# Refining a minibinder against a bacterial single-stranded DNA-binding protein

The starting design was a 92-residue minibinder that rested its first helix and fourth strand against a single-stranded DNA-binding protein from Bacteroidota. All structures here are models, and every effect on binding is a prediction drawn from them, not a measurement.

Target sequence: MMNLRNRVQLIGNLGATPKIREFESGKKMARFSVATNSLEKRNGKFEKTVNWYNVTAWGKSAEIAEQKLSKGSEVIIEGKLVSNTYTDGDGNLRKVYEILAESLLYRNIKSAIAKLESSENKTRA

Starting binder sequence: MEFTEKELDEFNEIFFEYKDEGIFEALEKGIDEKFFSFRLKSSPNILFQGIYKRDGDILTFSVKGYYLEDLKKGKKPKPIYSYELKINLLNY

The two are predicted to dock like this:
């Protein structure tokens, strides 16, 4: 059952290849950023803006990210907003926010090629 | 349901094609609703049934998966997979 009190859905593209970390326990983690497009109202006009979100994935989702994602990959992420507190090198507490992926869908290579070919045909028509 | 790597890759190929279609049909053709279905080569015993539907600027995709055996029984089958995606067409 989905937790409706803390649910995030992101659709967008990766900024860079995911960074992968394997732990001694055998757990795998992936981290990457996702660019999303949005329409925002500014000074009475609508403008398209790009927002970046940091995503962390574990286990199977991390394996998918490692194997299937690279810079520019289109993804659909279902997850939740989490905050983490850590102590920096100066002893100061820091709070960071990220999306914890619970489900990860990706556009595979065949679908990406088909989309590019369709876009080229429309532009030339 | 938990996809194998092959099942997930096949699902994504098909689903993203319907995602592209739904956006195009809503924006360029004014088609607001379509039912669709598909099966995966790696799991032919599962039927995925979906719909995309537009309400204003929001296009919603809903996909449910069922074992074919459960559908043959004709009762209220429980989906083994359920997924919903909402897209704001203004972003496209």
């Amino acid at each position: 059952m989905m937790n409706l009190r803390n649910r995030v859905q992101l659709i967008g593209n990766l900024g860079a290849t995911p960074k992968i970390r394997e732990f001694e326990s055998g757990k795998k983690m992936a981290r990457f950023s996702v660019a999303t497009n949005s329409l925002e109202k500014r000074n009475g006009k609508f403008e398209k803006t790009v927002n970046w979100y940091n995503v962390t994935a574990w286990g199977k989702s991390a394996e998918i990210a490692e194997q299937k994602l690279s810079k520019g990959s289109e993804v659909i992420i279902e997850g939740k907003l989490v905050s983490n507190t850590y102590t920096d090198g100066d002893g100061n507490l820091r709070k960071v926010y990220e999306i914890l992926a619970e489900s990860l869908l990706y556009r595979n290579i065949k679908s990406a090629i088909a989309k590019l070919e369709s876009s080229e045909n429309k532009t030339r028509a | 349901m938990e996809f194998t790597e092959k099942e997930l890759d096949e699902f994504n190929e098909i689903f993203f094609e319907y995602k592209d279609e739904g956006i195009f049909e809503a924006l360029e053709k004014g088609i607001d609703e379509k039912f669709f279905s598909f099966r995966l080569k790696s799991s032919p015993n599962i039927l995925f049934q979906g719909i995309y539907k537009r309400d204003g600027d929001i296009l919603t995709f809903s996909v449910k998966g069922y074992y074919l055996e459960d559908l043959k029984k004709g009762k209220k089958p429980k989906p083994i997979y359920s997924y919903e995606l909402k897209i704001n067409l203004l972003n496209y």

The binder's first helix followed target residues L105 to N108, with acidic side chains reaching the target's K68 and R107. Its fourth strand lay against the target's Q9, I11, I76 and E78. A script chose the mutations, applying each set to the running best. Mutated positions always belong to the binder.

## 1. Positions 13, 24 and 84

The first design changed E to S at position 13, F to Q at position 24 and E to D at position 84. E13 had rested against target N108 and K110, F24 had met K122, and E84 had made a backbone hydrogen bond to Q9.

The result was computed to be about neutral, so the start remained the running best. S13 and D84 only grazed the target and Q24 had no lasting contact, suggesting that the original contacts were dispensable.

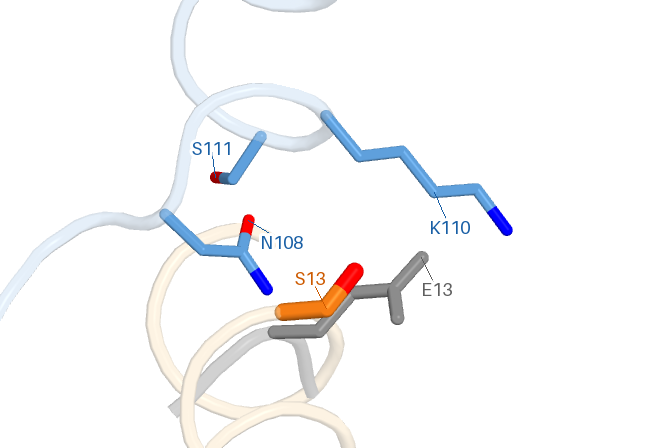
E to S at position 13 near target N108, K110 and S111, with the old side chain gray, the new one orange and target residues blue. Only one of the repeated predictions is pictured each time, with dashes for its possible hydrogen bonds; the text follows the consensus of the predictions, so the two can differ.

## 2. Positions 84 and 86

Next came E to K at position 84 and K to R at position 86. E84 had held the backbone bond to target Q9, while K86 had brushed Q9 and I11.

This design outperformed the start in silico and became the running best. R86 took over the bond to Q9, and K84 lightly touched target E78. Replacing an acid near E78 may have eased repulsion, although no salt bridge formed and neither mutation was tested alone.

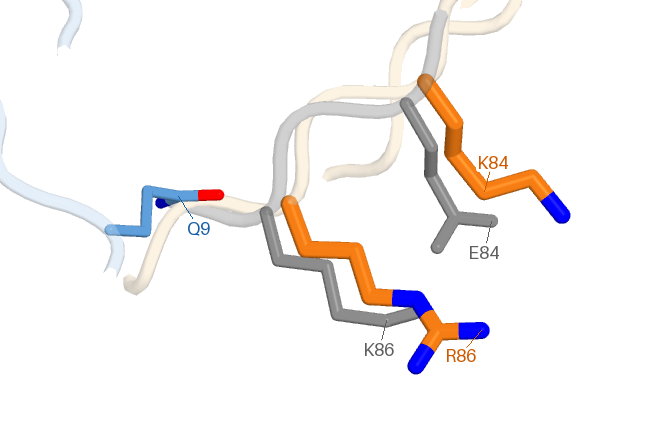
E to K at position 84 and K to R at position 86, with target Q9.

## 3. Positions 12, 83 and 90

This design combined N to F at position 12, Y to R at position 83 and L to I at position 90. N12 had nestled against target L105 and Y106, hydrogen-bonding to the latter's backbone. Y83 had contacted target L105, and L90 had contacted L39.

It underperformed badly in silico, with no reliable placement on the target. Phenylalanine cannot make a side-chain hydrogen bond, and arginine brings charge to a nonpolar contact, so either could have contributed.

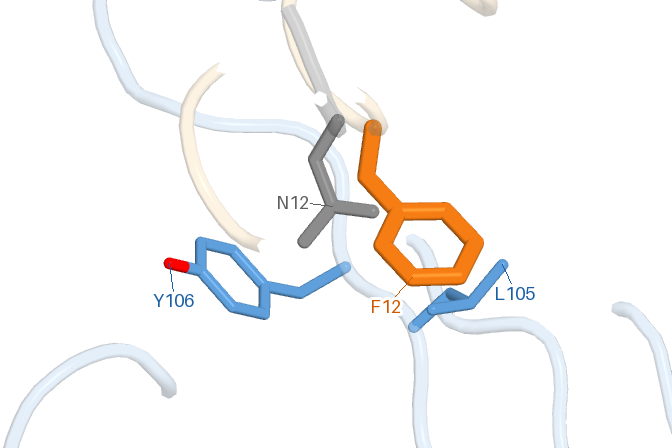
N to F at position 12, overlaid on the earlier pose beside target L105 and Y106.

## 4. Positions 5 and 16

The mutations were E to M at position 5 and F to L at position 16. E5 had formed a salt bridge with target K68, and F16 had sat among target E74, I76, L105, Y106 and R107.

The pair was computed to be strongly unfavorable. M5 lay against target I64, Q67 and K68, but L16 retained only R107. Leucine probably covered too little of the surface that the ring had spanned.

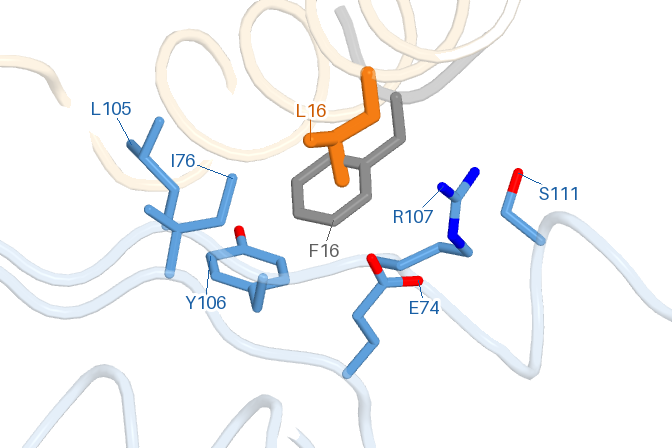
F to L at position 16, with target E74, I76 and L105 to R107.

## 5. Positions 8 and 86

Here the changes were L to I at position 8 and R to K at position 86. L8 had leaned on target I64 and Y106, and R86 had bonded to Q9 through the backbone.

The design fell far below the running best in silico, and its binding pose was uncertain. Since the start had docked with K86, I8 seems the likelier cause: isoleucine branches near the backbone and may fit this helical site poorly.

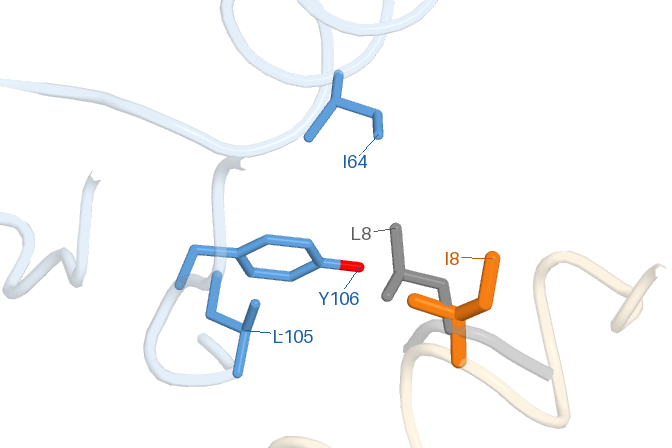
L to I at position 8, with target I64, L105 and Y106.

## 6. Positions 15 and 17

This design carried F to A at position 15 and E to Y at position 17. The old residues had only skimmed target I76 and S111, respectively.

It underperformed the running best in silico. Neither new residue kept a stable contact, and the binder's D9 and E13 lost touch with target N108. Removing the ring at position 15 may have subtly shifted the helix.

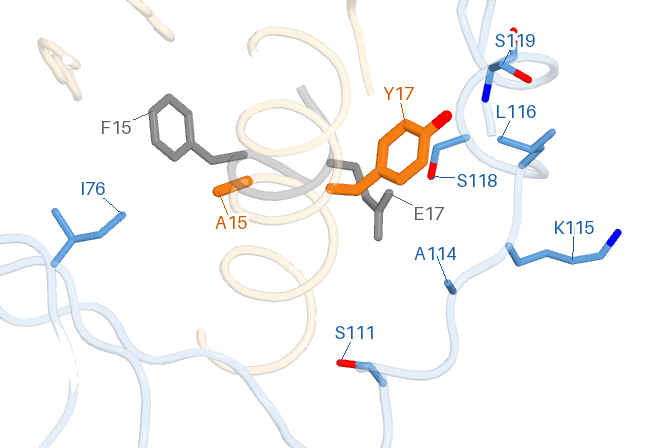
F to A at position 15 and E to Y at position 17, with target I76, S111 and K115.

## 7. Positions 20, 85 and 92

The script introduced D to E at position 20, L to E at position 85 and Y to W at position 92. D20 had paired with target R107, L85 had rested on I76, and Y92 had grazed I11.

The combination was computed to be highly unfavorable and yielded no trustworthy complex. Placing a charge against nonpolar I76 is a plausible cause, though the other mutations may have contributed.

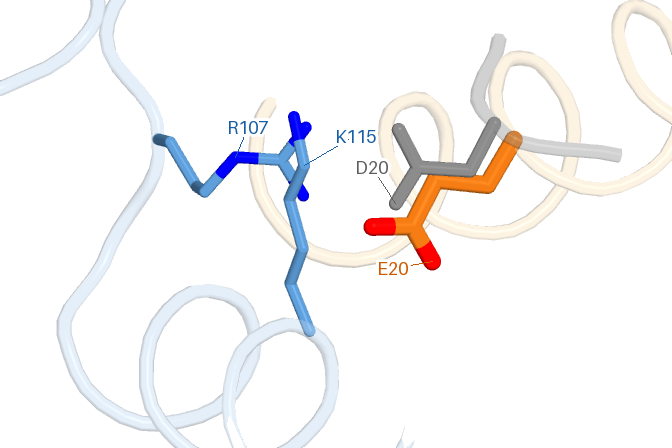
D to E at position 20, overlaid on the earlier pose near target R107 and K115.

## 8. Positions 17 and 83

The next pair was E to A at position 17 and Y to F at position 83. E17 had brushed target S111, while Y83 had leaned on L105.

The changes were computed to be favorable, giving a new running best. A17 stayed peripheral, but F83 reached target I76 and E78 as well as L105. The binder's F11 also met L105, and the backbone bond to Q9 returned to position 84. Losing the hydroxyl may have let the ring settle closer, while alanine may have steadied the helix.

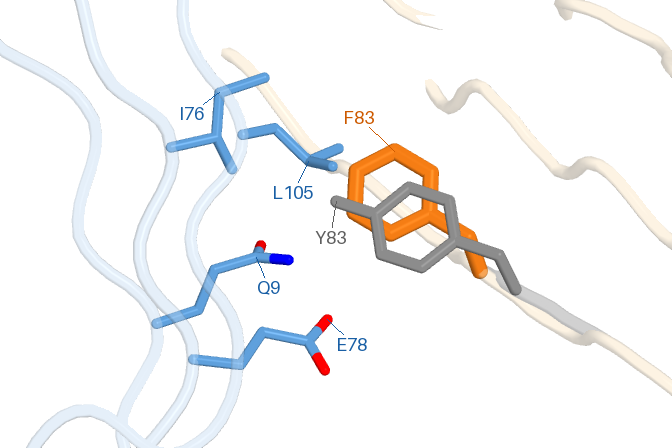
Y to F at position 83, with target Q9, I76, E78 and L105.

## 9. Positions 5, 16 and 20

This design changed E to Y at position 5, F to Y at position 16 and D to T at position 20. E5 and D20 had formed salt bridges with target K68 and R107, and F16 had covered the patch around I76 and L105.

In silico it underperformed by a wide margin, without a dependable pose. Removing both acids and adding a hydroxyl at a closely packed site could each have been costly.

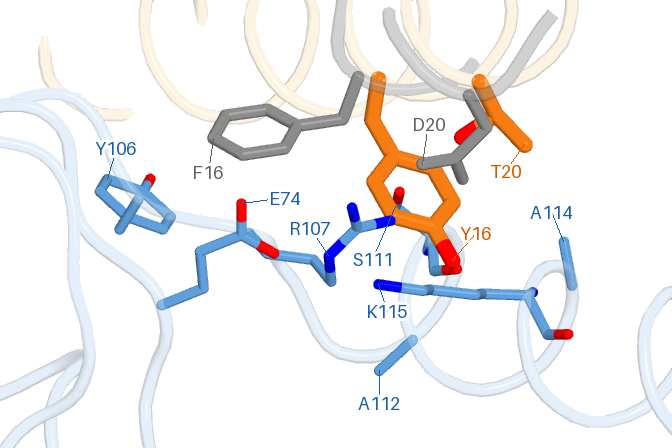
F to Y at position 16 and D to T at position 20, overlaid on the earlier pose near target E74, Y106 and R107.

## 10. Positions 12, 19 and 91

The mutations were N to S at position 12, K to R at position 19 and N to D at position 91. N12 had bonded to the backbone of target Y106, K19 had touched I11 and paired with E74, and N91 had contacted N37.

Computed performance was essentially unchanged, and the running best stood. S12 kept the hydrogen bond, R19 kept the salt bridge, and D91 bonded to the backbone of target L39. Preserving the polar interactions probably explains the tolerance.

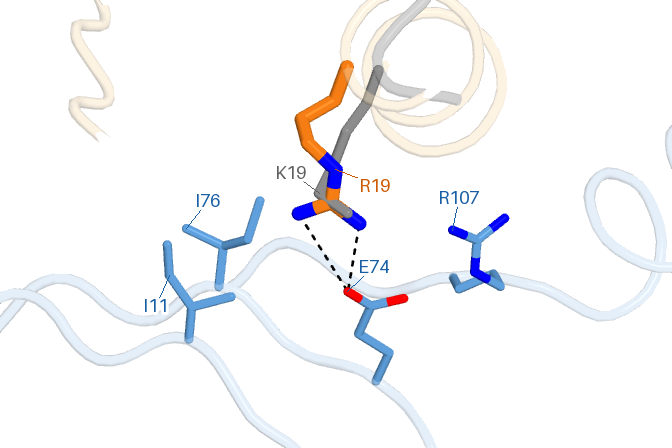
K to R at position 19, with target I11, E74, I76 and R107.

## 11. Positions 13 and 16

This design paired E to K at position 13 with F to M at position 16. E13 had formed a salt bridge with target K110, and F16 had spanned the surface from E74 to R107.

A large underperformance followed in silico. K13 touched target N108 but lost the bridge, while M16 kept most of the ring's neighbors except E74. Flexible methionine may be a poor substitute for a flat ring, and lysine may be repelled by K110.

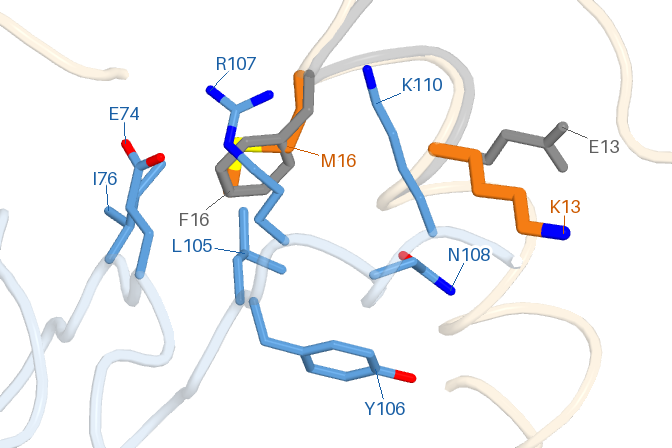
E to K at position 13 and F to M at position 16, with target E74, I76, R107, N108 and K110.

## 12. Positions 2, 3 and 86

The changes were E to L at position 2, F to W at position 3 and R to Q at position 86. E2 and F3 had engaged target K60 by a salt bridge and a backbone hydrogen bond, respectively, and R86 had skimmed Q9.

They were computed to be very unfavorable. Q86 gained a backbone bond to Q9, but L2 and W3 had no persistent contact, suggesting that the binder's N terminus had lost a useful tether.

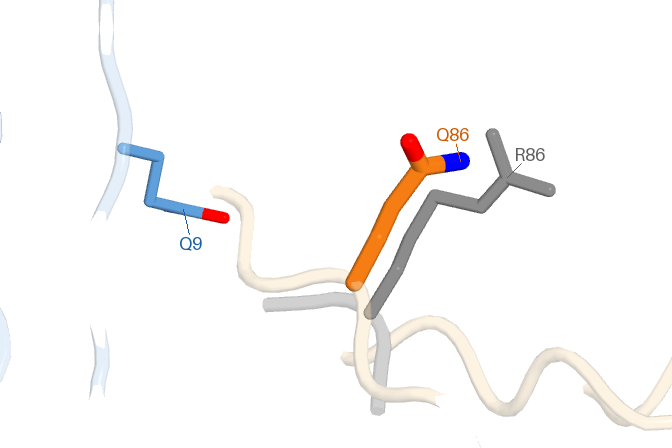
R to Q at position 86, with target Q9.

## 13. Positions 16, 28 and 85

Next came F to V at position 16, E to D at position 28 and L to F at position 85. F16 and L85 had both contacted target I76, while E28 had no regular partner.

The design underperformed severely in silico and could not be placed with confidence. Valine may have left a gap beside I76, and the added ring may have crowded the strand.

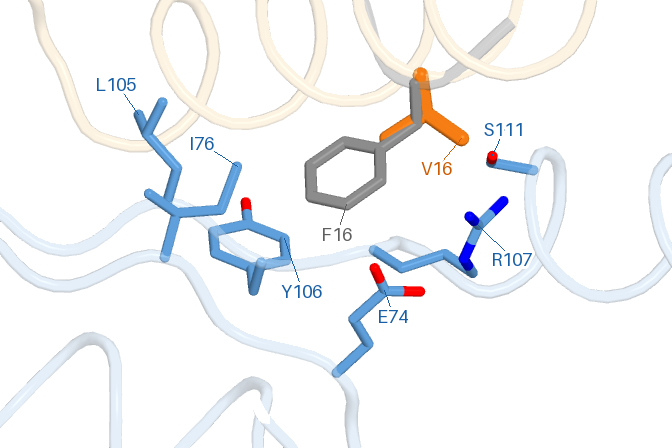
F to V at position 16, overlaid on the earlier pose with target E74, I76 and L105 to R107.

## 14. Positions 12 and 68

This design took N to Q at position 12 and L to S at position 68. N12 had lain against target L105 and bonded to Y106, whereas the binder's L68 had made no sustained target contact.

The computed effect was strongly unfavorable. Q12 kept the backbone bond and added another to Y106, yet the binder's E5 lost target K68 and L8 lost I64. The longer side chain may have displaced the helix, or S68 may have weakened the binder's fold.

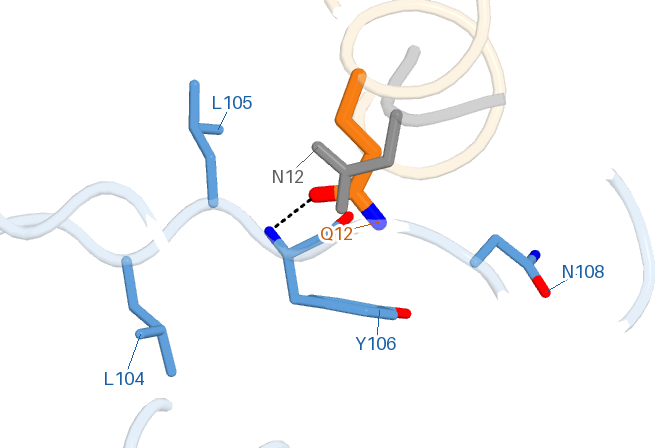
N to Q at position 12, with target L104, L105, Y106 and N108.

## 15. Positions 16, 28 and 92

The mutations were F to A at position 16, E to K at position 28 and Y to K at position 92. F16 had covered target I76, L105 and their neighbors, E28 had no lasting contact, and Y92 had brushed I11.

This set greatly underperformed in silico, leaving no credible docked arrangement. Loss of the ring is the likeliest explanation, since the other positions had contributed little contact.

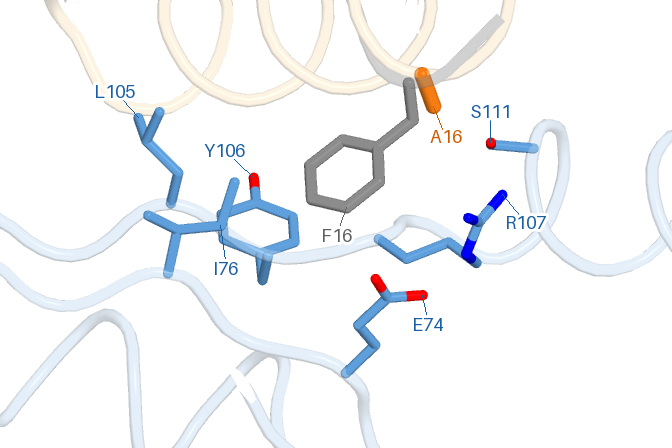
F to A at position 16, overlaid on the earlier pose with target E74, I76 and L105 to R107.

## 16. Positions 5, 12 and 24

This design combined E to M at position 5, N to S at position 12 and F to Y at position 24. E5 had paired with target K68, N12 had bonded to the backbone of Y106, and F24 had rested on K122.

It outperformed the running best in silico and replaced it. M5 traded the salt bridge for packing against target I64 and K68, S12 preserved the Y106 bond, and Y24 stayed on K122. The binder's F15 also settled against target I76. Added nonpolar contact may explain the gain, but no mutation can be credited alone.

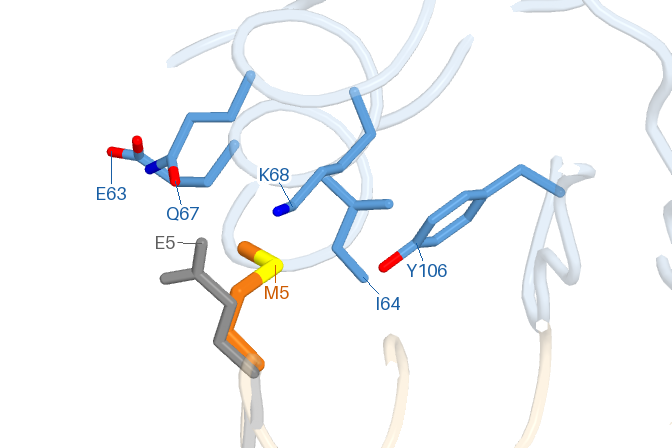
E to M at position 5, with target I64, Q67, K68 and Y106.

## What the predictions favor against this target

Design 16 was the overall best, with a confidently modeled interface, and it far outperformed the start in silico. It carried M5, S12, A17, Y24, F83, K84 and R86.

Final binder sequence: MEFTMKELDEFSEIFFAYKDEGIYEALEKGIDEKFFSFRLKSSPNILFQGIYKRDGDILTFSVKGYYLEDLKKGKKPKPIYSFKLRINLLNY

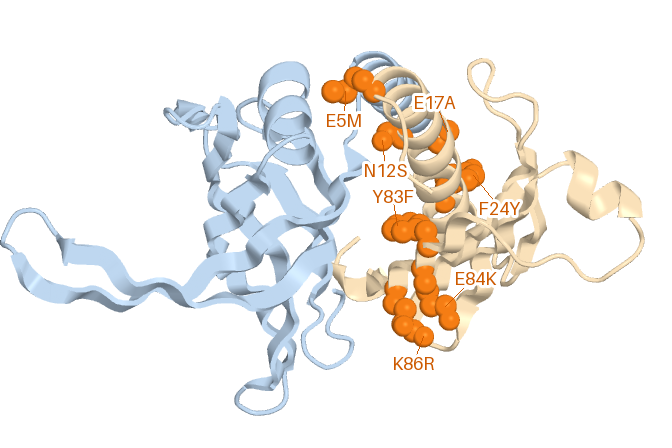
The final complex, with the target pale blue, the binder pale orange and side chains that differ from the start as orange spheres.

The predictions favor nonpolar coverage of target I76 and L105 by the binder's F16, F83 and L85, supported by F11 and F15. F16 had the strongest evidence: every design replacing it was computed to be far worse, although each carried other mutations. Beside target I64, the models favor leucine at position 8 and accommodate methionine at position 5.

Position 12 appears to need a small polar side chain, serine or asparagine, that bonds to the backbone of target Y106. Around this core, the best model paired the binder's D9, E13, D20 and K19 with target K68, K110, R107 and E74, respectively, and kept backbone bonds to K60 and Q9.

The predictions argue against replacing F16, enlarging position 12, putting charge at positions 83 or 85, or disturbing the N-terminal contacts with target K60. Because mutations always came in groups, each of these preferences remains an inference.